# Side-chain recognition between a minibinder and a FecR family protein

The target was a FecR family protein from Pseudomonadaceae.

Target sequence: MSVPMLSPEQIREATQWQARLWSEDATEEDIAACARWRQGDPAHEYAWQQLQQLQSRFDAVPAASGRRILAARRGLSRRQLLAVAGLLGGSASLAGVGTRQQWQPLLADQRTGTGEMRSLRLNDGTRLQLNTATSLNLHSNASGHQVQLLQGELLIDSPEHAWPLQLDCRDARITARNSRLCLRQNAEDSLLTVLAGSADLQLQQQQSSVTLSAGKAVRFSAQGIAPTQAANPNQLAWTTGRLVAERQSLPQFVSELARYHPGVLRVAPGLADLHLTGVFSLKDTHATLARLSTILPVKLRYISRYWVSVEPA

Starting minibinder: MLTQEQQKKLLEFSMKALYYAKKQGIKNVEIEINDDEVLVKATLEKPDGKKYNLYIQFKDGEISIKEIEQ

All structures and binding effects described here were inferred by computation, and none was observed experimentally.

## The binder's central strands

With K46Q+Q57L, predicted binding was weaker than for the starting design, the initial baseline. Binder K46, in the second strand, had sat near the like-charged target R111, while binder Q57, in the third, had rested on target V264. Removing a repulsion and offering leucine to a valine both seem reasonable, so the old contacts did not explain the loss. The variant could not be placed reliably on the target and was set aside.

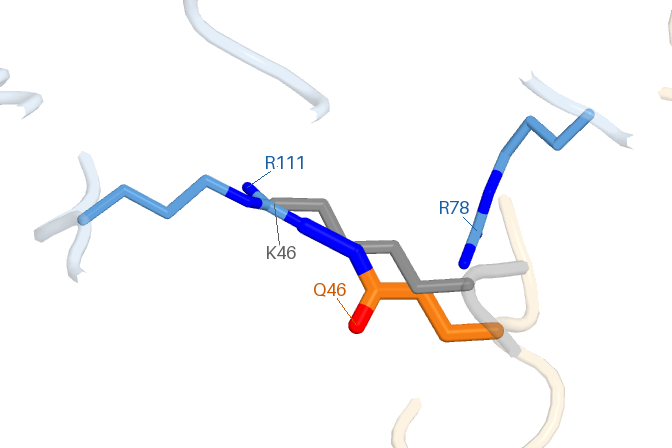
Binder change K46Q near target R78 and R111, with the old side chain in gray, the new one in orange and target residues in blue. Here and below, any dashes link polar atoms that lie close in one sampled model; a bond that most other predictions lack is treated as absent in the text.

## The helix opposite target F58

K16F made the modelled interaction stronger. In the binder's helix, lysine had touched only target F58, whereas phenylalanine also reached target V84, A85 and L88. An aromatic ring probably suited this nonpolar cluster because it could be buried without stripping water from a charge. The binder shifted, giving up contacts from its M15, Y20 and V29 to target F58, W103 and A19, respectively. This variant became the baseline.

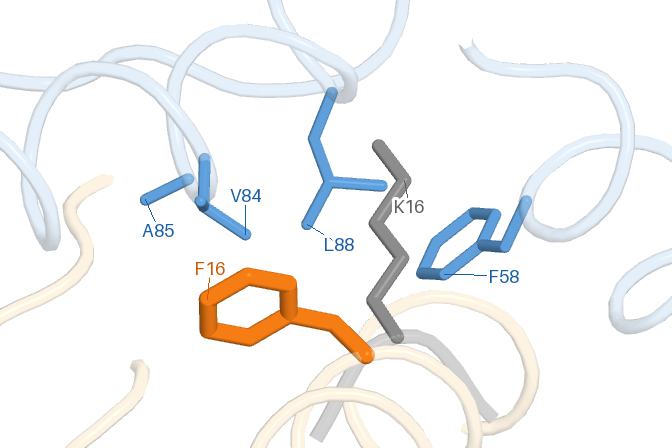
K16F among target F58, V84, A85 and L88, with the old binder superimposed on the new pose.

Y19K+S64T left computed binding about the same. Binder Y19, in the helix, had lain against target F58 and hydrogen-bonded to its backbone. Lysine lost that bond but still touched F58, reached target W22 and formed a salt bridge with target D59. In the fourth strand, threonine lost the serine's contact with target W103, while a shift of the binder added contacts elsewhere. Gains and losses may have cancelled, and neither change was kept.

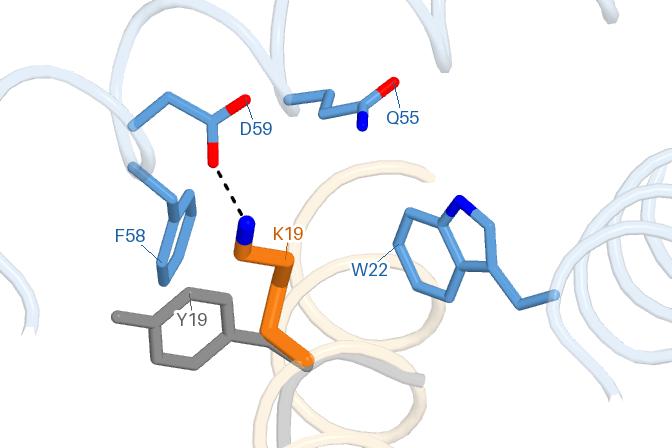
Y19K with target W22, Q55, F58 and D59, the old binder overlaid on the new pose.

## Around the target's N-terminal helix and W103

The modelled interface deteriorated sharply with I31D+K46Q. Binder I31, in the first strand, had packed against target T15 while its backbone hydrogen-bonded to target Q16. Binder K46 had no lasting partner in this baseline. Burying aspartate beside the target helix would plausibly be costly, but no dependable complex emerged and the two effects could not be separated. The baseline stood.

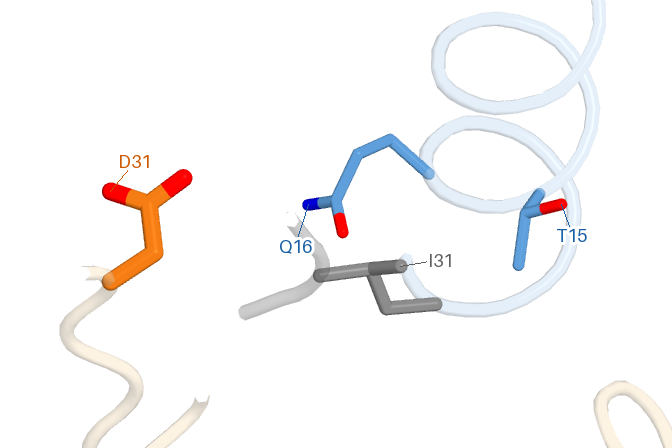
I31D beside target T15 and Q16, with the variant superimposed on the earlier pose.

For L2G+K66V, computed binding went far down. Binder L2, in the N-terminal loop, had covered target S7 and P8, and binder K66, in the fourth strand, had lain against target W103. Glycine offers no side chain for packing and valine lacks lysine's reach, so either might have cost a contact. The variant's position on the target was too uncertain to tell, and it was dropped.

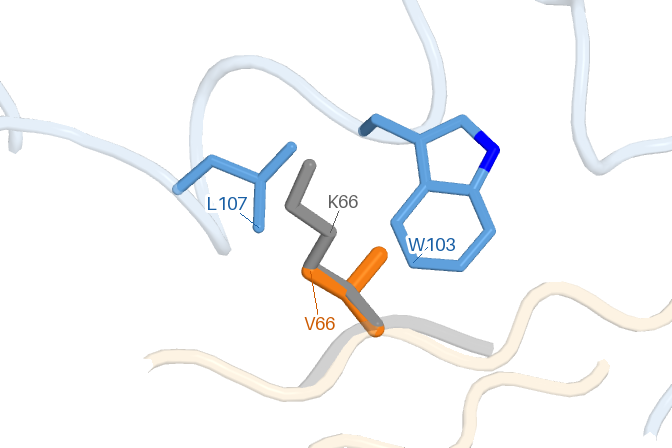
K66V near target W103 and L107, with the variant overlaid on the earlier pose.

Predicted binding was much weaker with L18M+Y55F. Binder L18 had projected from the helix into a patch formed by target T15, Q18, A19 and W22, whereas binder Y55, in the third strand, had only grazed target W103. The longer, more flexible methionine may have fitted less well than branched leucine. Without a trustworthy pose, however, loss of the tyrosine hydroxyl could not be excluded as a cause. Both changes were discarded.

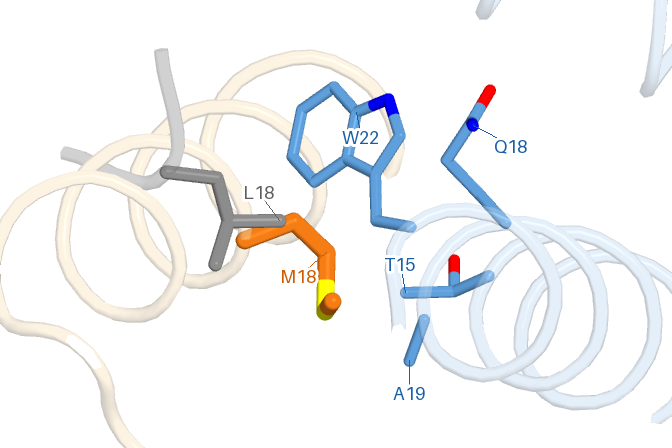
L18M with target T15, Q18, A19 and W22.

L18Q alone made the modelled interaction far weaker. It put a polar amide where leucine had met target T15, Q18, A19 and W22, and no reliable arrangement was found. Together with the methionine variant, this suggested that the patch favored leucine's shape as well as its nonpolar character. Leucine stayed.

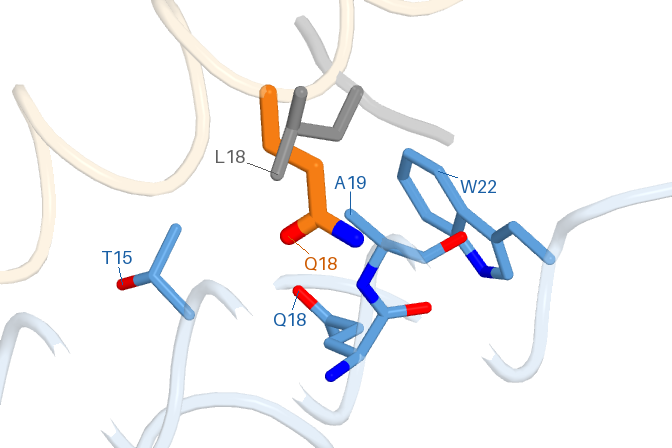
Binder change L18Q facing target T15, Q18, A19 and W22.

After Y20F, predicted binding was essentially unchanged. This helix position kept its contact with target L81 and added target W103, and a shift brought binder E12 to target L94 and binder M15 back to target F58. The hydroxyl appeared dispensable, but the additional contacts brought no clear benefit, and the baseline retained tyrosine.

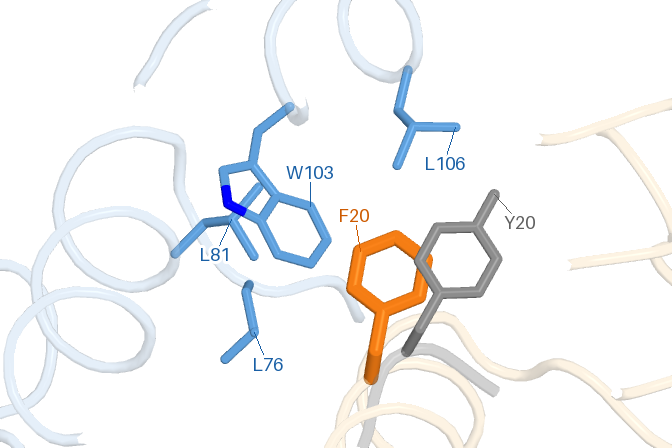
Y20F among target L76, L81, W103 and L106, with the old binder superimposed on the new pose.

## The binder's N-terminal loop and early helix

Computed binding went down with L2K. Leucine had rested on target S7 and P8, but lysine found no steady partner. The binder moved and gained other contacts, including its Q7 with target M5 and its N34 with target W307, yet these apparently did not compensate. Like the earlier glycine variant, this was consistent with a need for nonpolar packing beside the target proline. The change was not kept.

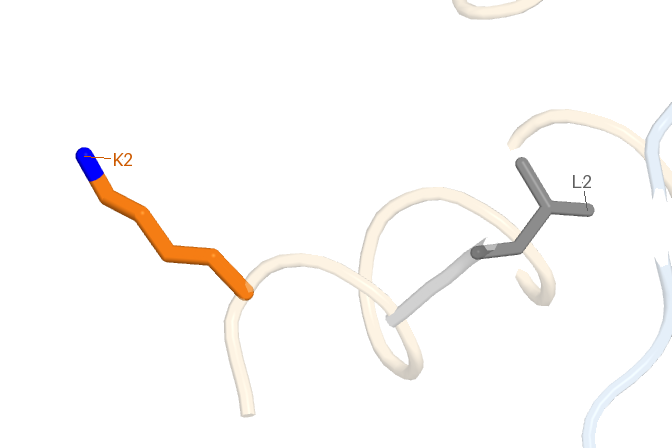
L2K, with the old binder overlaid on the new pose and no target residue near enough to be drawn.

With L11F+I26A, the modelled interface improved. Binder L11, in the helix, had touched target I11, Q50 and L51. Phenylalanine kept these and extended to target L6 and A47. As the pose adjusted, binder L2 gained packing and a backbone-to-backbone hydrogen bond with target L6, and binder M15 regained target F58. Loop position 26 of the binder had no persistent contact before or after. Better filling of a largely nonpolar pocket was a plausible explanation, although neither change was tested alone. Both entered the baseline.

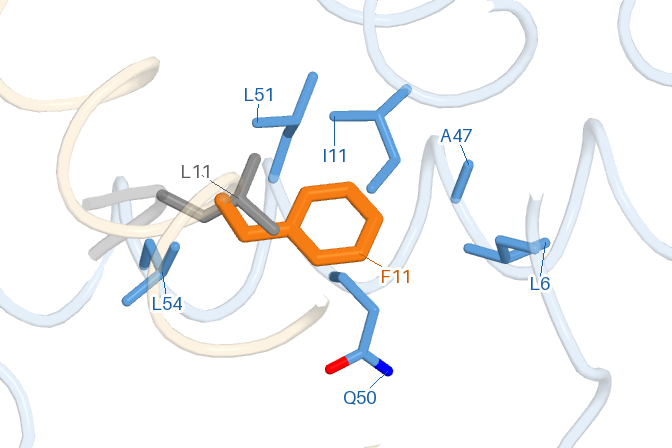
Binder change L11F among target L6, I11, A47, Q50, L51 and L54.

F11I+I63Y held computed binding roughly level. Isoleucine at binder position 11 reached only target I11 and Q50, and binder L2 lost its hold on target L6. In the fourth strand, tyrosine preserved the contact of binder I63 with target W103, added target Q102 and L106, and hydrogen-bonded to the Q102 backbone. Binder K23 also gained a backbone hydrogen bond with target G75. These gains may have offset the emptier pocket. The baseline did not change.

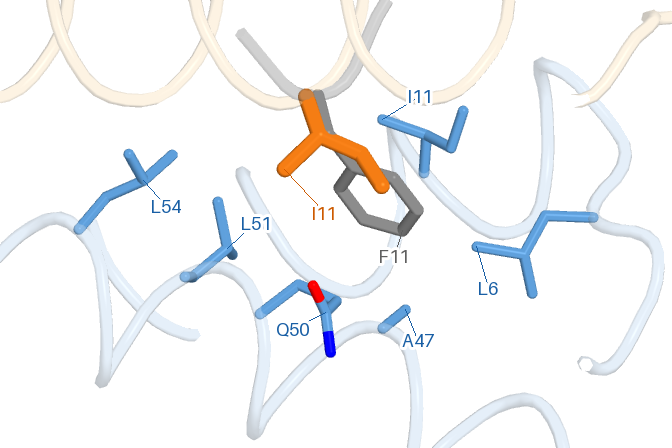
Binder change F11I with target L6, I11, A47, Q50, L51 and L54.

## The binder's first and fourth strands

Predicted binding was stronger with I31V+D35A. Like isoleucine, valine in the first strand lay against target R12, T15 and Q16, with its backbone hydrogen-bonded to Q16. Binder position 35, in a loop, merely brushed target P8 as either aspartate or alanine. The contacts therefore did not explain the gain, which might have reflected a subtler fit or the removal of a charge. Both changes were carried forward.

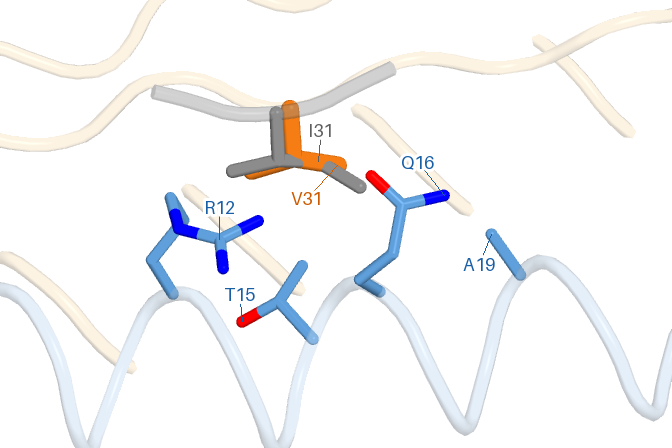
I31V against target R12, T15, Q16 and A19.

E32R made little difference to the modelled interaction. Glutamate, in the first strand, had leaned on target W307, whereas arginine only skimmed target R12, and a shift brought binder E12 against target L88. Tolerance of a charge reversal suggested that this position contributed little through its charge. Glutamate remained in the baseline.

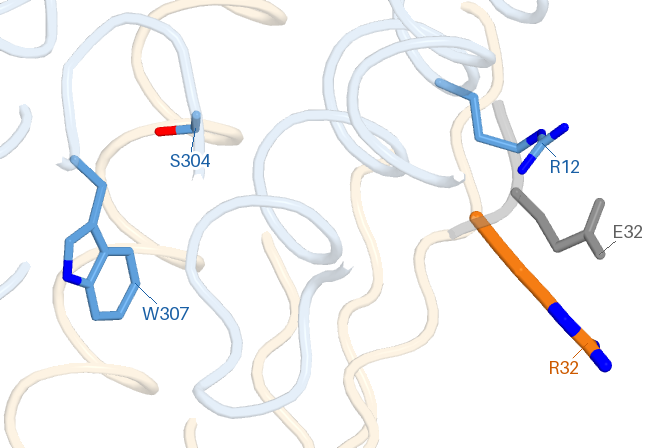
E32R near target R12, S304 and W307.

V31K+I33M sent computed binding steeply down. Lysine still touched target R12 and T15 but lost both the packing and the backbone hydrogen bond with target Q16. Further along the first strand, methionine retained isoleucine's partners, target P8, I11 and R12. Elsewhere, binder E12 gained a salt bridge with target R57, while binder K46 approached the like-charged target R111. Losing Q16 and placing a positive charge beside R12 were plausible causes, though methionine may have contributed. The variant was set aside.

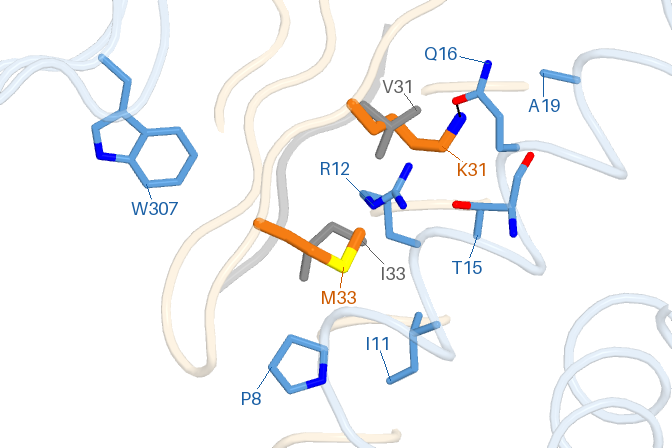
V31K+I33M with target P8, I11, R12, T15, Q16, A19 and W307.

With I63L, predicted binding stayed about where it was. Isoleucine in the fourth strand had touched target W103, while leucine made no consistent contact, suggesting that this interaction was not essential. The change was not adopted.

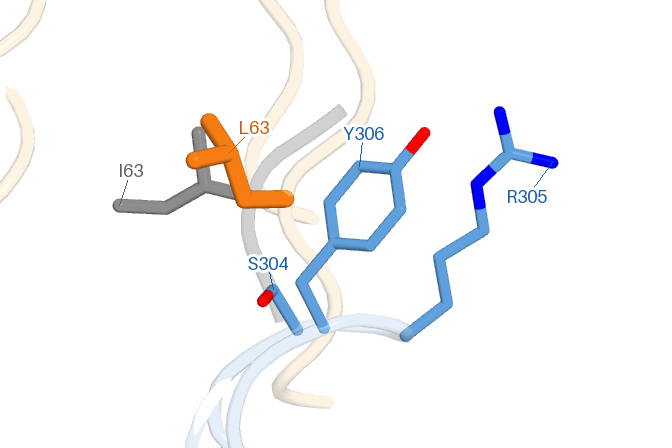
I63L with target S304, R305 and Y306, the old binder superimposed on the new pose.

## The interface as a whole

The best design carried L11F+K16F+I26A+I31V+D35A. Its predicted binding was far stronger than that of the start, and its interface was modelled with confidence.

Final minibinder: MLTQEQQKKLFEFSMFALYYAKKQGAKNVEVEINADEVLVKATLEKPDGKKYNLYIQFKDGEISIKEIEQ

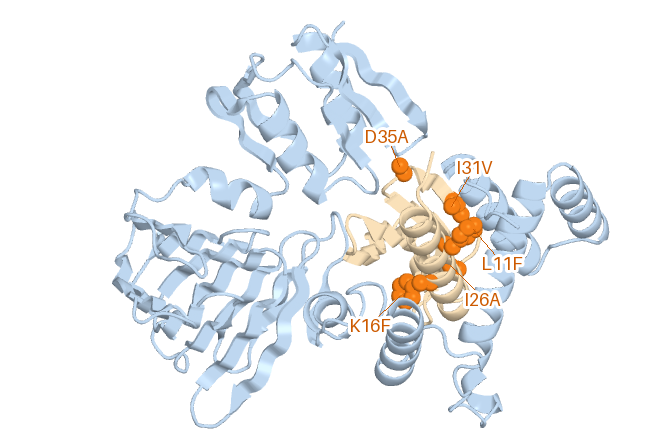
The whole final complex, with the target in pale blue, the binder in pale orange and side chains that differ from the start as orange spheres.

The predictions favored a binder helix with a broad nonpolar face. Phenylalanine at binder position 16, against target F58, V84 and L88, was the only gain traced to a single change. The best design also placed phenylalanine at position 11, among target L6, I11, A47 and L51, and kept leucine at position 18, against target T15, A19 and W22.

Outside the helix, the predictions favored leucine at binder position 2 and branched nonpolar residues at 31 and 33, with the backbone of 31 bonded to target Q16. Binder positions 19, 20, 32, 63 and 64 tolerated the substitutions tried. The clearest things to avoid were a polar amide at 18 and lysine at 2. On the less direct evidence of paired changes, the predictions also disfavored glycine at 2, methionine at 18 and a charge of either sign at 31.